# Reshaping a nanobody against a Myxococcia peptidyl-prolyl cis-trans isomerase

The starting design was a nanobody lying against a peptidyl-prolyl cis-trans isomerase from Myxococcia, possibly a single domain of that protein. All structures and binding effects described here were computed, so however plausible, they remain unmeasured predictions.

Target sequence: MKVESGKIVKLEYKLTKKNGELIESSSVKGPIEFVVGRGHFLPGLEAKLVGMEAGESKTFYLSPEEGFGAKDSGPTREMPKSDFPENTEFKVGARFSAKLPGGIEVYFEVIENKIDTVVVRLHHPLEGETITAEVTVLEVQEAN

Starting nanobody: EVQLVESGGGLVQAGGSLRLSCVASGITISKLPLAWYRQPPGNERDWVATIYGGSTAYADSVKGRFTVSRDNAKNTLYLQMNSLEPEDTATYYCWDYYFDIWGQGTLVTVSS

Folding the sequences together gives this model.
Amino acid sequence: MKVESGKIVKLEYKLTKKNGELIESSSVKGPIEFVVGRGHFLPGLEAKLVGMEAGESKTFYLSPEEGFGAKDSGPTREMPKSDFPENTEFKVGARFSAKLPGGIEVYFEVIENKIDTVVVRLHHPLEGETITAEVTVLEVQEAN
Amino acid sequence: EVQLVESGGGLVQAGGSLRLSCVASGITISKLPLAWYRQPPGNERDWVATIYGGSTAYADSVKGRFTVSRDNAKNTLYLQMNSLEPEDTATYYCWDYYFDIWGQGTLVTVSS
Repeated sequence: MKVESGKIVKLEYKLTKKNGELIESSSVKGPIEFVVGRGHFLPGLEAKLVGMEAGESKTFYLSPEEGFGAKDSGPTREMPKSDFPENTEFKVGARFSAKLPGGIEVYFEVIENKIDTVVVRLHHPLEGETITAEVTVLEVQEAN
Repeated sequence: EVQLVESGGGLVQAGGSLRLSCVASGITISKLPLAWYRQPPGNERDWVATIYGGSTAYADSVKGRFTVSRDNAKNTLYLQMNSLEPEDTATYYCWDYYFDIWGQGTLVTVSS
């Protein structure tokens, strides 16, 4: 049975930056199981898994667009400075974080500092990175 | 105009399954932090699940039973709900964190 959109895959993986720095590994988090083509994992990697079979291992090289996004590609928003803590410094390039429900971090980068407002861009810490993805397909199953 | 529109709610027996959809228009959801919330009758909205980038998180009450996902080609967020229990009865909302946009909600009723 081959991996294709709508099938369940169980995957071992190791994601590293081009320079070898570890991003994430199934050796720490355990194998991931998901329905292919649903955006549950990296969509660019999910697309490359199509046609693989159980027991097969491959190394993929993901462009930034296939990974966590191209550099500076996040949506922008203009926000009042009053929405930020007092004493916030709004230097262009300054980065802020917030936590989503469930603890996932979200980062913003200041791209323009105006008098009463600031323009921010949604920033992923790994945007612009080329990703090396080493994968092993453990299982492929029909959904349902 | 930016809209999030939920669908897929309905009446289901305990132990059953439903898949909720949240179709976005006016924004592209592929890079946005998104969440599902639910509001049980007579109660406040409770967080259910979050998806952002390659990461997901779930409320303890739904872990192992619910799965959040998205289809970027269809600009749609999903919530697969399995092993439904009467306490899962609620109006379910999708939420875009970054622009603070809520859908209108879809009602799920789980009968015993």

Residues are numbered sequentially along each chain, not by an antibody scheme, and all changes were to the binder.

Binder P33 (CDR1), T50 and Y52 (CDR2) and Y97 (CDR3) gathered around a hydrophobic patch formed by target L100, I104, V106 and F108. Further along CDR3, Y98 and F99 lay against target P75 and R77. The framework reached the target loops at R38–G39 and P101–G102.

## 1. K31→T + Y52→I

This candidate was predicted to be deleterious relative to the start. In CDR1, K31 had hydrogen-bonded to target S73, a bond the shorter threonine lost. In CDR2, Y52 had covered target L100, I104 and V106, whereas isoleucine kept only I104. Either loss could have mattered, and the starting design remained the current lead.

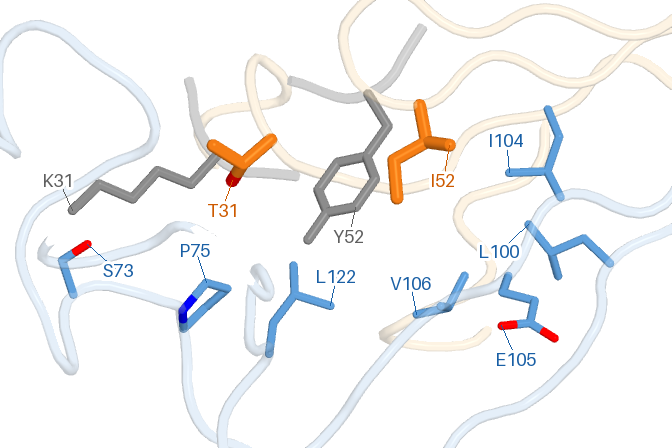
K31→T and Y52→I near target S73, L100, I104 and V106, with old side chains gray, new ones orange and target residues blue. Only one of the repeated predictions is pictured each time, with dashes for its possible hydrogen bonds; the text counts only contacts that most of the models share.

## 2. L32→A + P33→L

The modelled interaction got much weaker with these CDR1 changes. L32 had only grazed the target, and alanine made no lasting contact. P33 had rested on target L100 and V106, but leucine retained just L100. The pose shifted, and binder T50 and Y52 both left L100. The pair may have altered the loop's shape, though neither change was isolated.

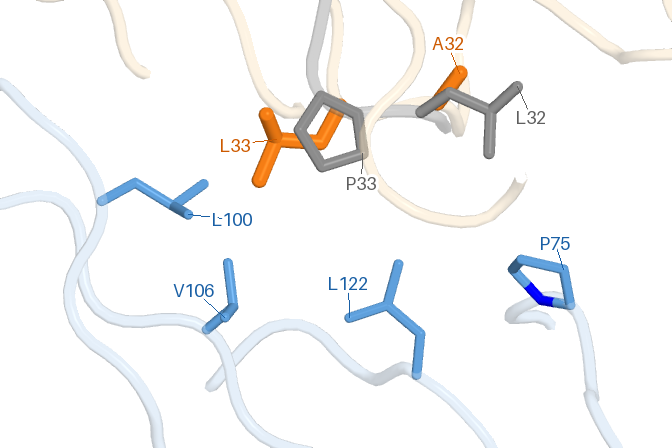
L32→A and P33→L beside target P75, L100, V106 and L122.

## 3. F99→K

Lysine at this CDR3 position was predicted to be deleterious. The phenylalanine had lain against target P75 and R77, while lysine merely brushed T76. A ring can stack on both proline and arginine, so the change probably sacrificed useful packing while bringing a positive charge near R77.

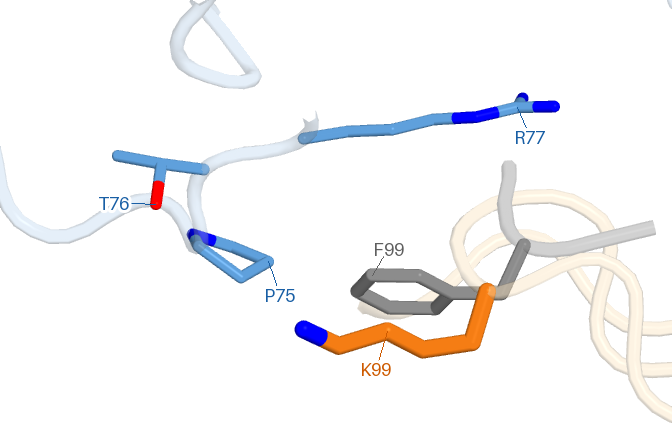
F99→K beside target P75, T76 and R77.

## 4. S55→R + Y98→F

Together these changes were predicted to be beneficial, and the candidate became the current lead. In CDR2, R55 touched target I104 as serine had. In CDR3, F98 gave up the tyrosine's hydrogen bonds to the backbone of target P75, V120 and L122. It kept the ring packing and its own backbone bond to R77, and added packing against V120. This largely nonpolar pocket may suit a plain ring, but the gain could not be assigned to either change.

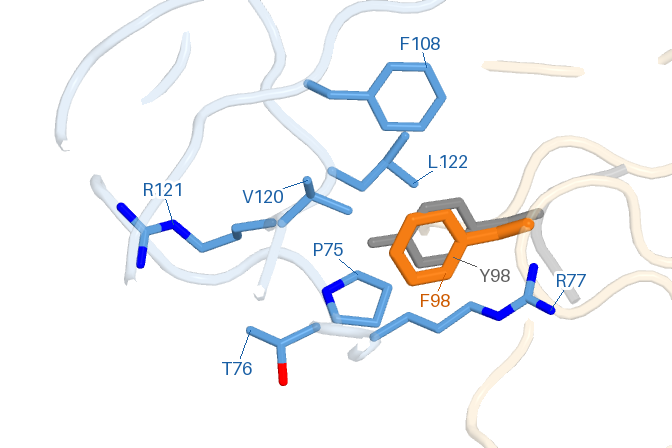
Y98→F among target P75, T76, R77, F108, V120 and L122.

## 5. P33→A + Y97→K

Against the current lead, the modelled interaction got weaker. Binder P33 had been contacting target L100 and L122, and alanine only skimmed the surface. Y97 had spanned target L100, V106 and F108, while lysine reached L100 alone. Thinner packing and a charge on a hydrophobic patch were both plausible causes.

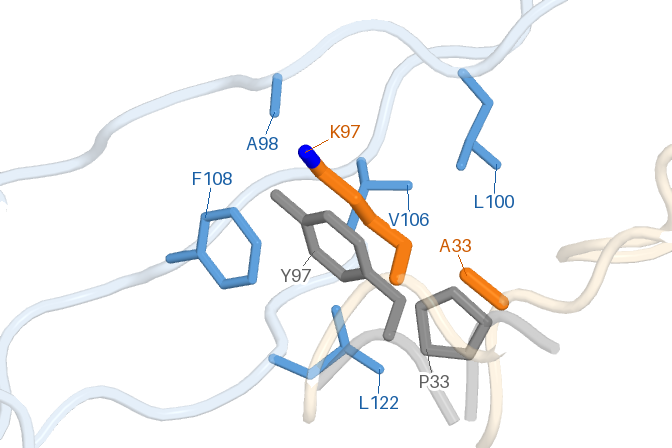
Y97→K and P33→A near target L100, V106, F108 and L122.

## 6. Y97→F + F98→W

This CDR3 pair was predicted to be neutral, so it was not kept. F97 stayed on target L100 and V106, exchanging F108 for A98. W98 occupied much the same pocket as phenylalanine, leaving target T76, reaching R121 and hydrogen-bonding to the P75 backbone. The pocket apparently had room for a larger ring.

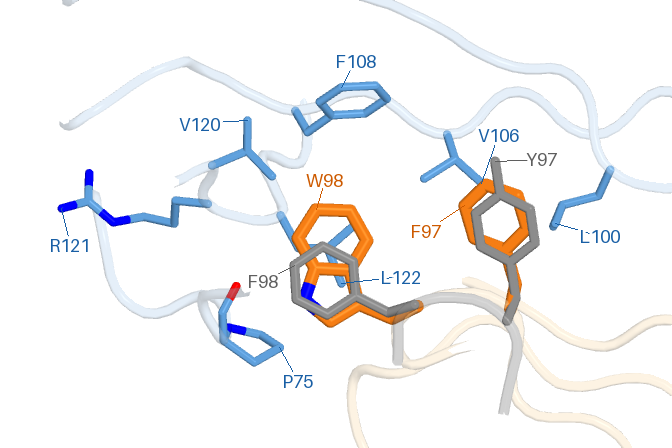
Y97→F and F98→W against target P75, L100, V106, F108, V120 and L122.

## 7. Y52→I

On its own, this change was predicted to be neutral and left the current lead in place. Isoleucine lost the tyrosine's hold on the hydrophobic patch, only grazing target I104 and V106. Binder P33 picked up V106 and R55 bonded to the target E105 backbone, perhaps compensating. This cast suspicion on K31→T in the first candidate, although the background differed.

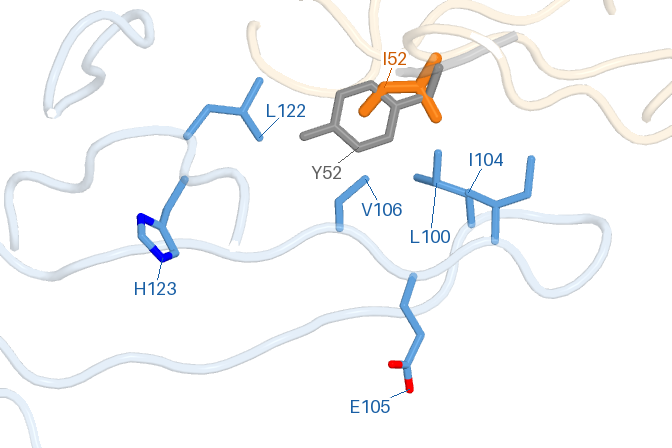
Y52→I next to target L100, I104, E105 and V106.

## 8. G54→L + F98→Y

The modelled interaction was essentially unchanged, and neither change was carried forward. In CDR2, G54 had hardly touched target G39–F41, whereas leucine settled against E24, F41, L42 and F68. Y98 regained its original hydrogen bonds, while binder P33 and Y52 came off target L100. Gains and losses may have cancelled, or both changes may have mattered little.

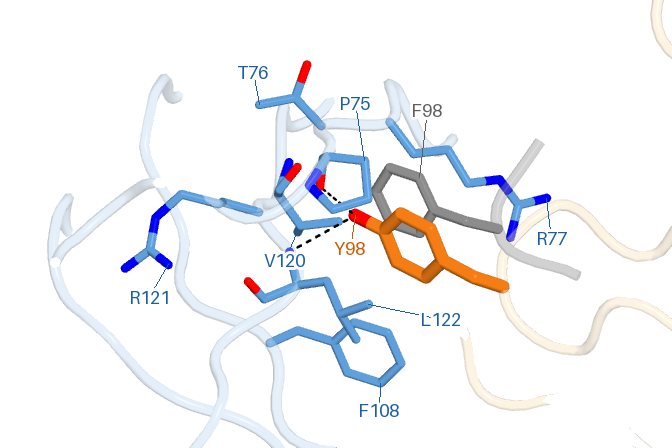
F98→Y among target P75, T76, R77, F108, V120 and L122.

## 9. R55→I + Y97→L

A neutral effect was predicted, and the current lead stood. I55 met target I104 just as arginine had. L97 kept target L100 but lost V106 and F108, while binder Y37 gained P101 and Y52 moved toward L122 and H124. With these adjustments, a smaller hydrophobic residue at 97 seemed tolerable.

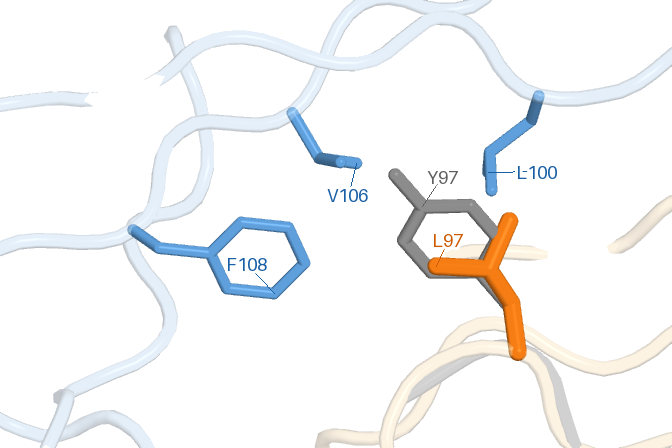
Y97→L beside target L100, V106 and F108, with the old binder superimposed on the new pose.

## 10. Y97→F + F99→Y

Moving a hydroxyl from one CDR3 ring to another was predicted to be neutral, and the pair was set aside. F97 held target L100 and V106 but not F108. Y99 stayed against target R77, trading P75 packing for a hydrogen bond to the T76 backbone. Unlike lysine, it preserved the ring beside the arginine, which may explain the tolerance.

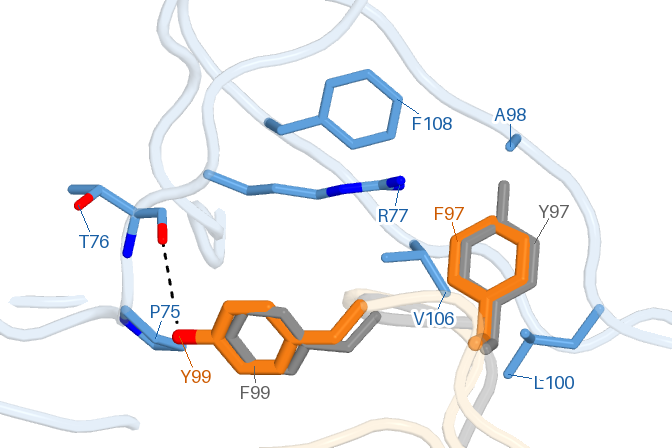
Y97→F and F99→Y near target P75, T76, R77, L100 and V106.

## 11. Y97→Q + F98→L

These changes were predicted to be strongly deleterious. Glutamine retained only target L100 from the tyrosine's patch. L98 still met target P75, R77 and F108, but lost T76, V120, L122 and the backbone bond to R77. Neighbouring binder F99 also left P75. Removing both rings probably loosened CDR3, though their shares of the loss were unresolved.

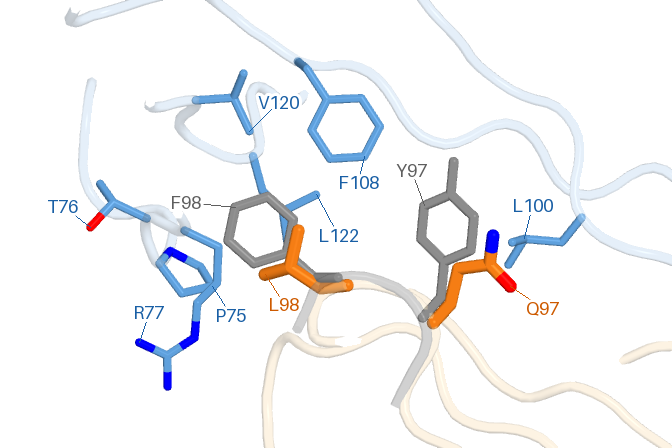
Y97→Q and F98→L facing target P75, R77, L100, F108, V120 and L122.

## 12. F98→G

This single change made the modelled interaction much weaker. Glycine vacated the pocket the ring had filled, leaving only glancing contact with target P75, R77 and L122. The pose shifted, and binder T50 and Y52 lost target L100. The ring thus appeared to anchor the wider interface, although glycine's flexibility may also have contributed.

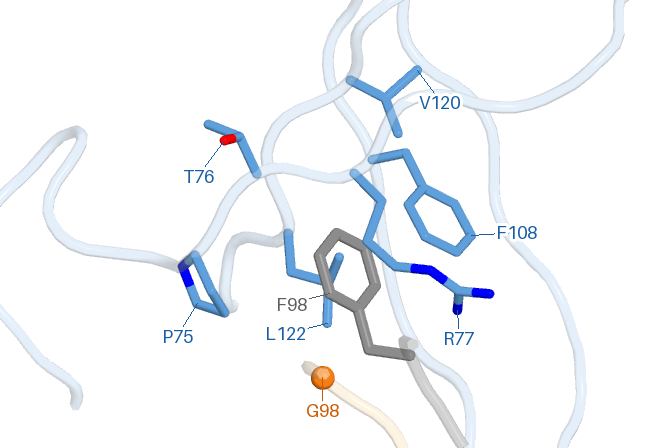
F98→G in the pocket of target P75, T76, R77, F108, V120 and L122.

## 13. Y97→F

Removing only this hydroxyl was predicted to be neutral, so tyrosine stayed. Phenylalanine covered the same target residues, L100, V106 and F108. As with the earlier candidates carrying F97, this suggested that the position supplied hydrophobic surface and had little use for the hydroxyl.

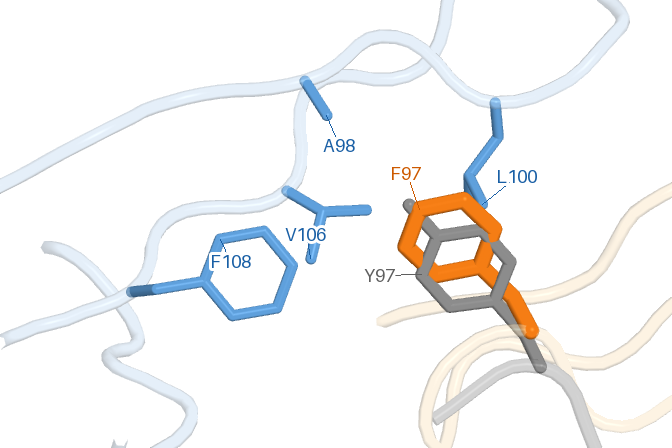
Y97→F against target A98, L100, V106 and F108.

## 14. G54→F

The modelled interaction got stronger, making this candidate the current lead. Where glycine had offered almost no contact, the CDR2 ring nestled against target E24, F41, L42 and F68. Binder R55 also formed a salt bridge with E24. Filling this mostly hydrophobic site probably drove the gain. Leucine had reached the same residues without a net benefit, but it had come with F98→Y, so the ring's advantage over it remained uncertain.

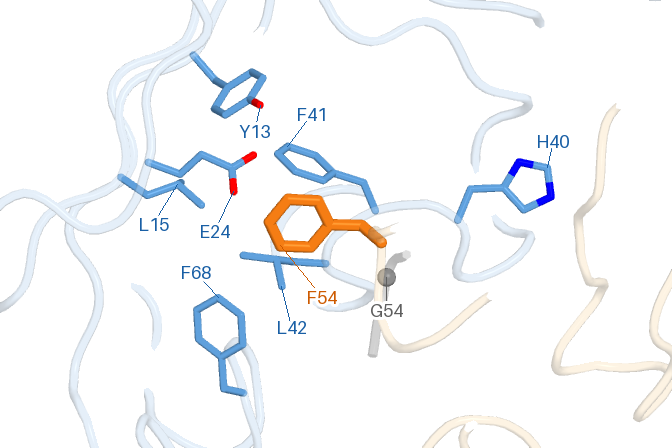
G54→F among target E24, H40, F41, L42 and F68.

## 15. G53→T

This CDR2 change was predicted to be neutral and was not adopted. Glycine had brushed target H40, and threonine added only a faint touch on H124, while binder R70 lost its bond to the target G39 backbone. The added side chain seemed to find little to grip.

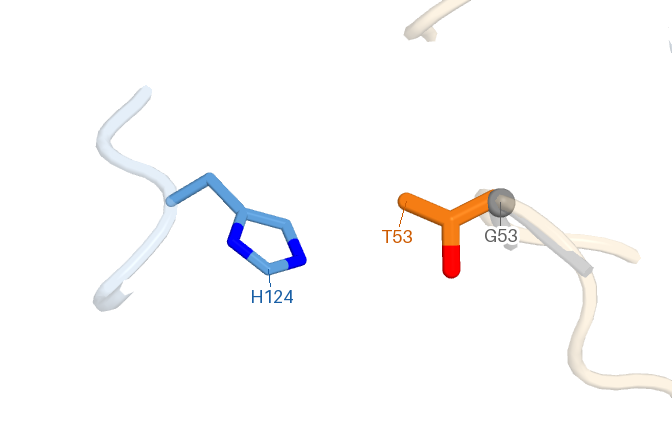
G53→T near target H124.

## The best design and what the target favors

The best design was candidate 14, carrying G54→F + S55→R + Y98→F. Its modelled interaction was much stronger than the start's, and its interface was predicted with confidence.

Final nanobody: EVQLVESGGGLVQAGGSLRLSCVASGITISKLPLAWYRQPPGNERDWVATIYGFRTAYADSVKGRFTVSRDNAKNTLYLQMNSLEPEDTATYYCWDYFFDIWGQGTLVTVSS

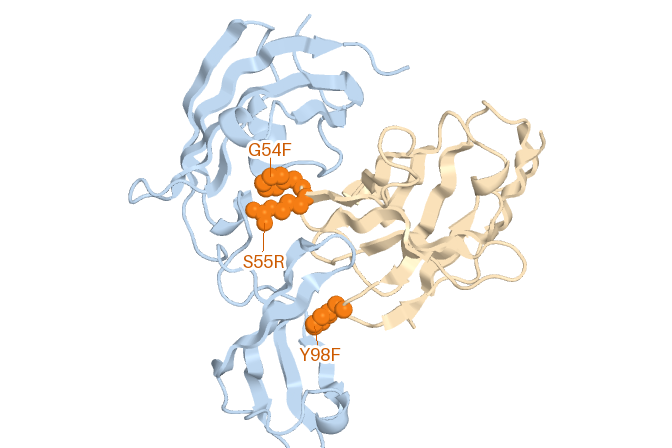
The final complex, with the target pale blue, the binder pale orange and side chains differing from the start as orange spheres.

The predictions favored an aromatic anchor at binder position 98, between target P75, R77, F108, V120 and L122, with phenylalanine in the best design. They also favored phenylalanine at 54, against target F41, L42 and F68. Binder R55 paired with target E24, though its own contribution was never isolated.

At binder 97, hydrophobic residues were tolerated over target L100, while candidates with lysine or glutamine fared worse. Position 99 favored a ring beside target R77, whereas 52 and 53 accepted the substitutions tried singly. The predictions argued against shrinking the anchor at 98 or placing lysine at 99. They also supported caution in CDR1, since every candidate altering K31, L32 or P33 was predicted to bind more weakly, albeit always with a second change present.